Engineer: The target is PurS, a subunit of phosphoribosylformylglycinamidine synthase, from Chloroflexota.

Target sequence: MELNMQIKANIYISLKPSVSDPQGLTISQSLQQLGFNGINSVRAGKYIEVTIESPSMKYAEDEINQMCEKLLANPIIEHYKFDLIASD

Starting nanobody, numbered sequentially: DVQLVESGGGLVNPGGSLRLSCAASGRTSSIYKIGWFRQAPGKEREFVVAIYYDGSTSDAVSLEGRFTISRDNAKNTVYLQINSLRPEDTAVYYCASQLRGGYYPGDGPENYDYWGQGTLVTVSS

This is the structural model for those sequences.
Amino acid sequence: MELNMQIKANIYISLKPSVSDPQGLTISQSLQQLGFNGINSVRAGKYIEVTIESPSMKYAEDEINQMCEKLLANPIIEHYKFDLIASD
Amino acid sequence: DVQLVESGGGLVNPGGSLRLSCAASGRTSSIYKIGWFRQAPGKEREFVVAIYYDGSTSDAVSLEGRFTISRDNAKNTVYLQINSLRPEDTAVYYCASQLRGGYYPGDGPENYDYWGQGTLVTVSS
């Protein structure tokens, strides 16, 4: 039996730099039409929060990484990073 | 704004043991993970072992448990115990830290933010 901790994962998912971002382009065009004329680029991404119980940070990192690889991100066109926060 | 200083390297005989130290200073409460890496001449820097801020650990499978990481929180120091030393363990050993707040997963050296200067371990042949 292992002691479990509750861990909140803050997950930041974005398109790889070489991947076209039609949503970002549309947002950029709309912002320019609204008068924001200094825009060089807009890139859109995802933010996902997952709360899990885990016996350790090592285990939690592996689990969240697998969730990202299998479902939360598309590893062909996206990369991700995350922050694991344990609550007592 | 985290500083890491390695010490404890030197010349050792095959089969011997050595303990390396990595003293951390600065904003040490921001550290998520401290890892040990090594770089042999002409080779890429490779992952050895890491300790997470909760004390859990991860190690490279190829090293077969000869490398043990531990921590002394009172001294803000992480230790690498190297046992059964072999000539192929000759390398510069580095400690590195990954900070909380957003990090790429995995143990590639590109994922670590702050690095020490390295300490040389030479195993005589």

Analyst: All structures and binding outcomes here are computed predictions, not measurements.

Engineer: What do Y52Q and S56V do in the binder's CDR2? Y52 lies against target M57, K58 and E61 and hydrogen-bonds to E61, while binder S56 bonds to K58's backbone.

Analyst: The variant is a far poorer predicted binder, with no reliable placement on the target. Glutamine lacks the ring's broad surface and valine has no hydroxyl, so either loss could matter. The starting design remains the template, our running best.

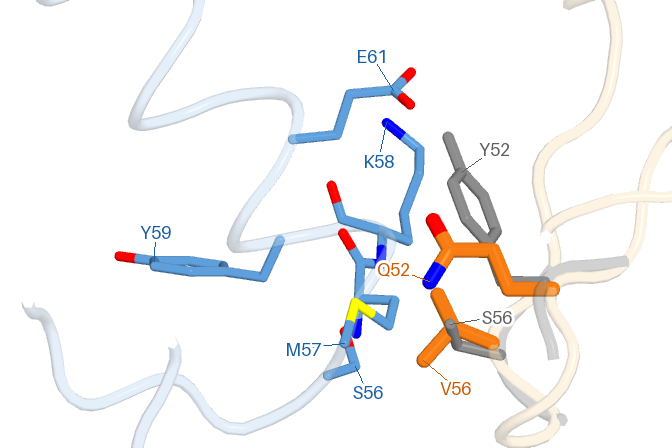
Y52Q and S56V overlaid on the template's pose near target M57, K58 and E61, with old side chains gray, new ones orange and target residues blue. Here and below, any dashes link polar atoms that lie close in one sampled model; the text counts only contacts that most of the models share.

Engineer: What about R100K and Y103I in CDR3? R100 grazes target D83. Y103 pairs backbones with target F82, touches F82 and D83, and hydrogen-bonds to L84's backbone.

Analyst: This outperforms the template in silico and replaces it. K100 makes no lasting contact, while I103 keeps the backbone pairing and rests against F82 and L84. Binder G102 takes over G101's bond to D83, and G106 gains one to target E61. Isoleucine plausibly suits this hydrophobic strand surface, though the mutations share the credit.

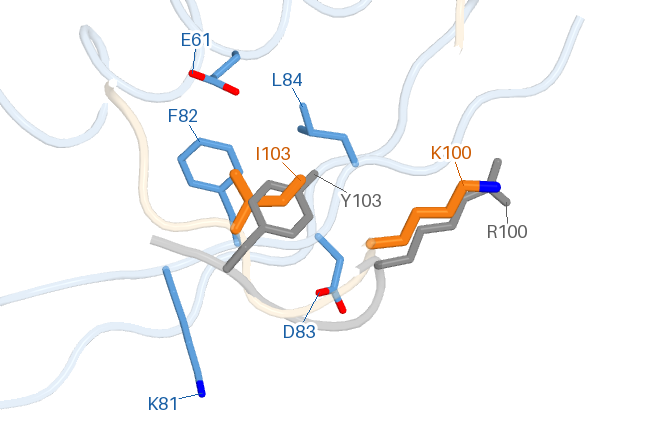
Y103I and R100K beside target F82, D83 and L84.

Engineer: And D54E, I103Q and Y104D? D54 touches target M57 and bonds to its backbone, I103 sits on target F82 and L84, and Y104 leans on target K81.

Analyst: Predicted binding is much poorer. E54 keeps its contacts and adds target M5, and D104 still meets K81. Q103, however, only brushes K81 and F82 and loses the backbone pairing, while binder P105 leaves target N65 and Y80. A polar side chain on the hydrophobic patch is my main suspect.

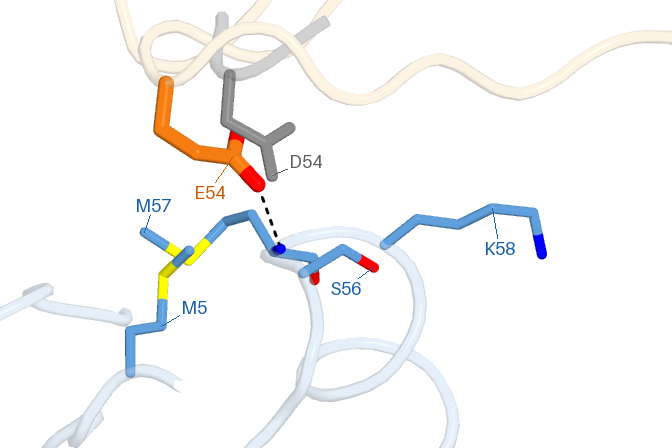
D54E near target M5, M57 and K58.

Engineer: How do Y32R and Y104R fare? Y32, in CDR1, hydrogen-bonds to target E61, and Y104 contacts target K81.

Analyst: They underperform badly in silico, and the complex is too uncertain to read contacts from. Arginine at 32 might pair with E61, but binder K33 already does that, so extra positive charge may be unwelcome. The two effects aren't separated.

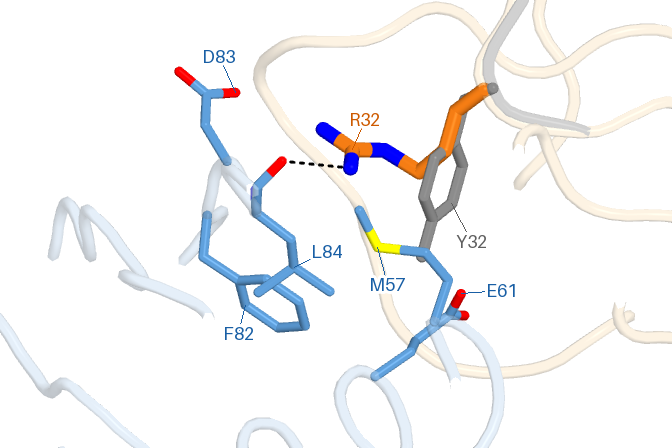
Y32R with target M57, E61 and L84.

Engineer: Suppose we take D54M and I103V. D54 bonds to the backbone of target M57, and I103 covers target F82 and L84.

Analyst: That is expected to be a much weaker binder, without a dependable pose. Methionine is a poor substitute for a carboxylate as a hydrogen-bond acceptor, and valine offers less hydrophobic surface than isoleucine. Either might explain it.

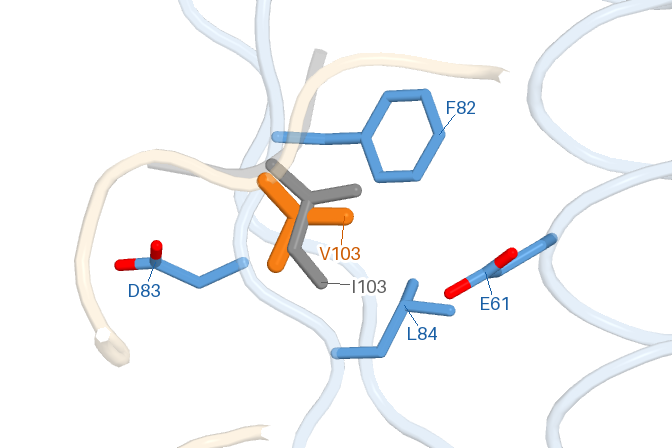
I103V beside target F82, D83 and L84.

Engineer: What happens with Y52R, D54E and S56D? The old residues grip the start of the target's helix: Y52 at M57, K58 and E61, D54 at M57, and S56 at K58.

Analyst: The variant falls far below the template in silico, and no trustworthy arrangement emerges. The new charges look complementary to E61 and K58, but they probably can't replace a fitted ring and a short hydroxyl side chain.

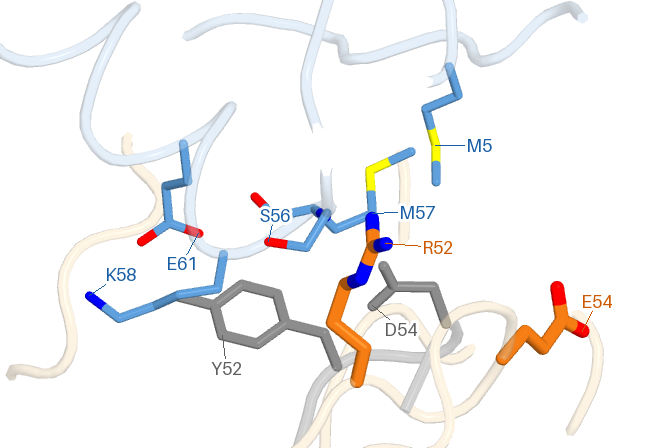
Y52R and D54E overlaid on the template's pose near target M57, K58 and E61.

Engineer: How about Y32L, G101Y and D107N? Y32 hydrogen-bonds to target E61, G101 scarcely reaches target D83, and D107 has no regular partner.

Analyst: This is a better predicted binder and becomes the template. L32 trades the hydrogen bond for hydrophobic contact with target M57, Y101 lies across target D83 and I85, and N107 stays free. Binder K100 and G102 now pair backbones with target L84 and F82, respectively, although G106 loses its bond to E61. Added packing and longer strand pairing probably help, but no mutation is isolated.

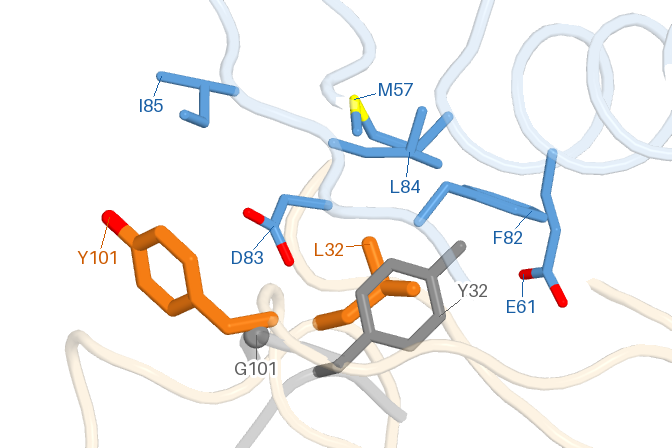
Y32L and G101Y with target M57, D83, L84 and I85.

Engineer: Consider S56T, I103Y and P105S. Binder S56 bonds to target K58's backbone, I103 pairs with target F82 and also touches E61, D83 and L84, and P105 rests on target Y80.

Analyst: It is a far poorer predicted binder, with its position unresolved. Serine removes proline's ring and its restraint on the loop, while tyrosine and threonine add bulk. Any of these could disturb the fit.

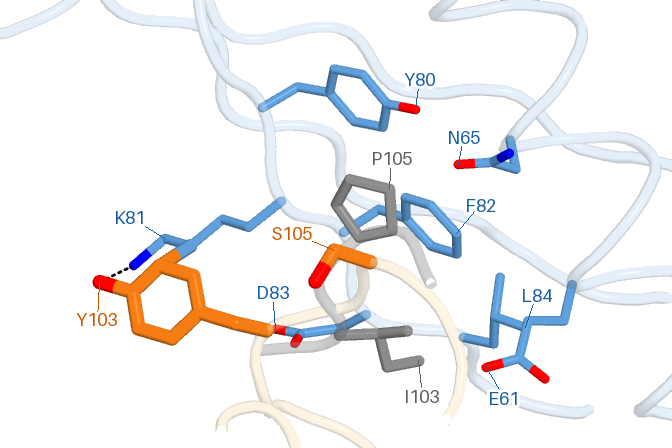
I103Y and P105S near target Y80, F82 and L84.

Engineer: And Y101R with P109D? Y101 covers target D83 and I85, whereas P109 has no consistent contact.

Analyst: They perform about the same in silico, so the template stays. R101 forms a salt bridge with D83 but gives up I85, and D109 remains unengaged. Binder P105 and G106 regain target F82 and E61, respectively. The gains may simply offset the lost packing.

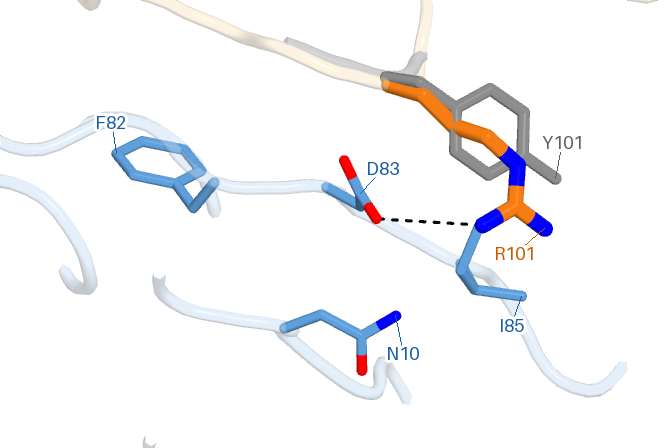
Y101R beside target D83 and I85.

Engineer: What comes of Y53W and P105K? Y53, in CDR2, touches target M57, and P105 touches target Y80.

Analyst: We expect a much weaker binder, and no credible pose is found. Tryptophan may be too large beside M57, or flexible, charged lysine may be a poor replacement for a compact ring.

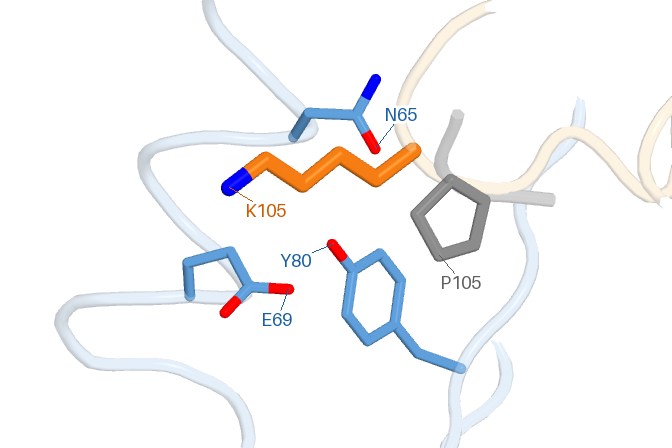
P105K near target N65, E69 and Y80.

Engineer: Take Y53L and Y101F, where Y53 meets target M57 and Y101 meets target D83 and I85.

Analyst: The pair underperforms in silico. L53 no longer holds M57, F101 keeps only D83, and binder S56 loses its bond to target K58. Both replacements seem to reach less of the target than tyrosine does.

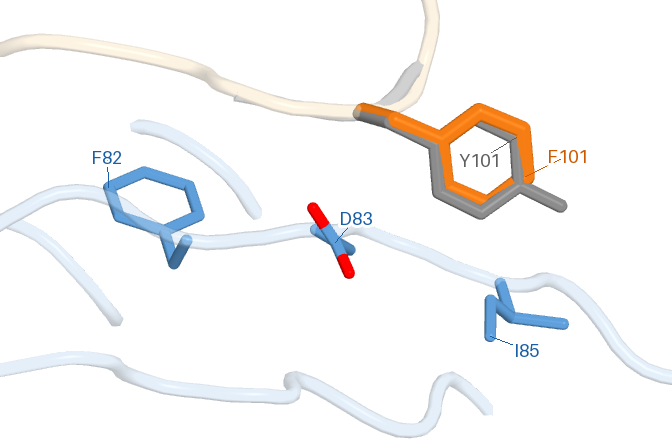
Y101F beside target D83 and I85.

Engineer: What if L32Y, K100R and I103Y restore the starting residues? L32 contacts target M57, K100 pairs with target L84's backbone, and I103 sits among target E61, F82, D83 and L84.

Analyst: The result is a far poorer predicted binder. Y32 bonds to E61 again, and Y103 keeps the F82 pairing and bonds to L84's backbone. But R100 merely skims D83, binder Y101 comes off target D83 and I85, and G102 loses its pairing with F82. Y101's packing apparently depends on the residues around it.

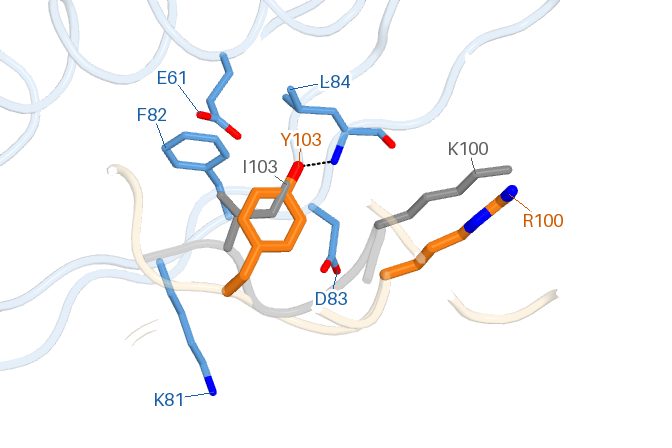
I103Y and K100R near target F82, D83 and L84.

Engineer: How do S56T, Y101L and P105R compare? Binder S56 bonds to target K58, Y101 spans target D83 and I85, and P105 lies against target Y80.

Analyst: They underperform severely in silico, leaving the docking uncertain. Every variant replacing P105 so far has fared this way, which suggests the proline matters. Threonine's extra methyl or the loss of Y101's ring could also contribute.

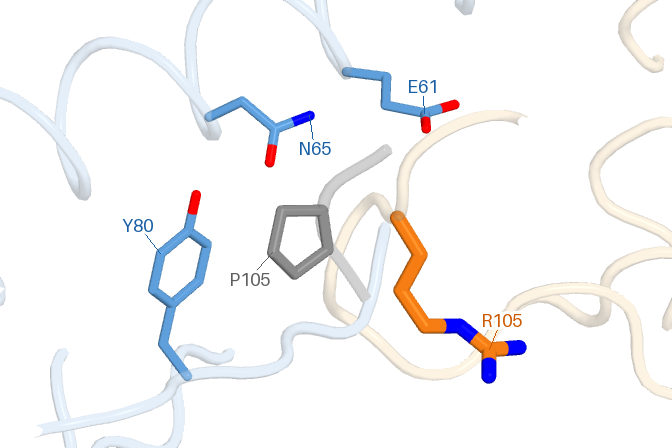
P105R overlaid on the template's pose near target E61, N65 and Y80.

Engineer: What about L32W, T57S and Y104R? L32 touches target M57, binder T57 just reaches target K58, and Y104 rests on target K81.

Analyst: Predicted binding is essentially unchanged, and the template is kept. W32 contacts M57 and target L84 and hydrogen-bonds to target E61, while S57 remains marginal. R104 still touches K81 despite their like charges, and binder S58 loses K58. Gains and losses may cancel. Since R104 is tolerated here, Y32R becomes the likelier cause of the earlier drop.

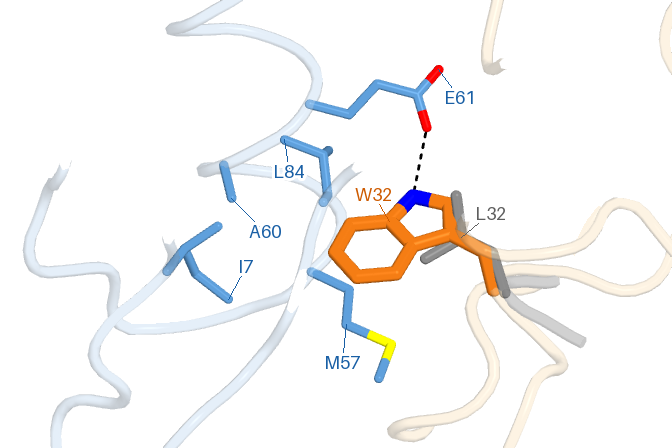
L32W with target M57, E61 and L84.

Engineer: And Y104I with G108R? Y104 contacts target K81, and G108 has no stable partner.

Analyst: This is expected to be a stronger binder, and it becomes the template. I104 only brushes target Y80 and K81, and R108 makes no lasting contact, so direct interactions don't explain the gain. Binder P105 adds target E61 and F82, and G106 bonds to E61 through its backbone, while I103 lets go of E61. The loop may be settling more favorably.

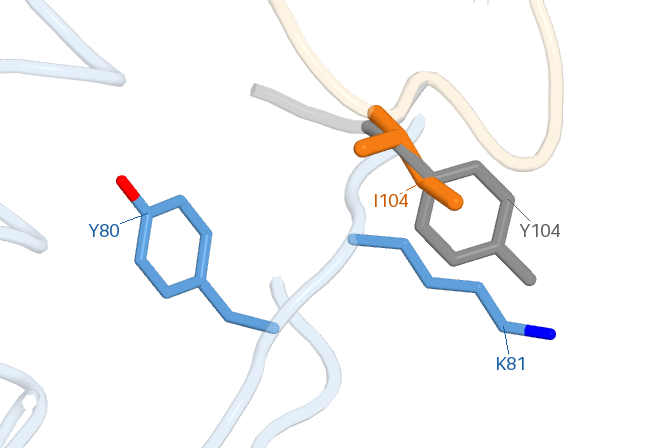
Y104I beside target Y80 and K81.

Engineer: What do K33N, Y53L and P105F do? K33 forms a salt bridge with target E61, Y53 touches target M57, and P105 nestles among target E61, N65, Y80 and F82.

Analyst: They give a much poorer predicted binder, with no convincing pose. Asparagine can't form the salt bridge, leucine lost M57 before, and phenylalanine may overfill proline's niche. Their shares of the loss are unknown.

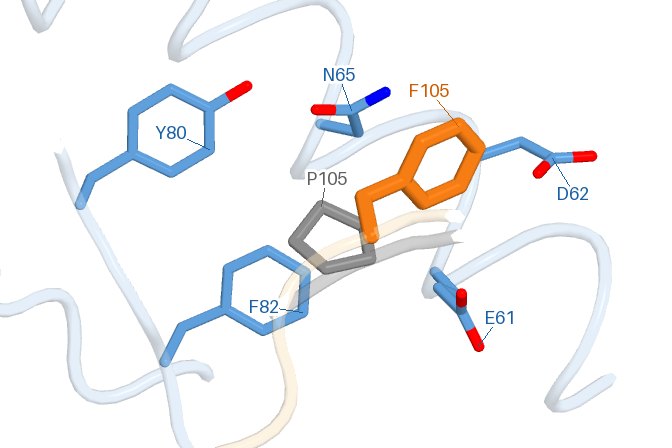
P105F overlaid on the template's pose near target E61, N65, Y80 and F82.

Engineer: Which design comes out best overall?

Analyst: The template carrying Y32L, R100K, G101Y, Y103I, Y104I, D107N and G108R. It far outperforms the start in silico, and its interface is predicted with confidence.

Its sequence: DVQLVESGGGLVNPGGSLRLSCAASGRTSSILKIGWFRQAPGKEREFVVAIYYDGSTSDAVSLEGRFTISRDNAKNTVYLQINSLRPEDTAVYYCASQLKYGIIPGNRPENYDYWGQGTLVTVSS

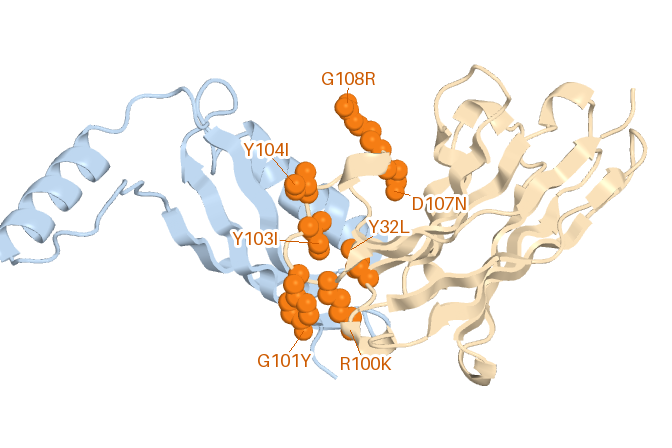
The final complex, with the target pale blue, the binder pale orange and side chains that differ from the start as orange spheres.

Engineer: So what does this target want from a binder?

Analyst: The predictions favor gripping its helix and neighboring strand together. At the helix, binder L32, Y52 and Y53 surround target M57, and K33 and Y52 supply a salt bridge and a hydrogen bond to target E61. Short polar side chains, binder D54 and S56, bond to the backbone of target M57 and K58.

Along the strand, the predictions favor binder K100, G102 and I103 pairing backbones with target L84 and F82. Isoleucine at 103 covers those hydrophobic side chains, and compact P105 fits between helix and strand. Position 101 accepts tyrosine over target D83 and I85 or arginine paired with D83. Position 104 is more permissive, and 32 also accommodates tryptophan.

The predictions disfavor variants that replace P105, put glutamine, valine or tyrosine at 103, or alter K33 and the CDR2 contacts. Those mutations always came with others, so each warning is an inference.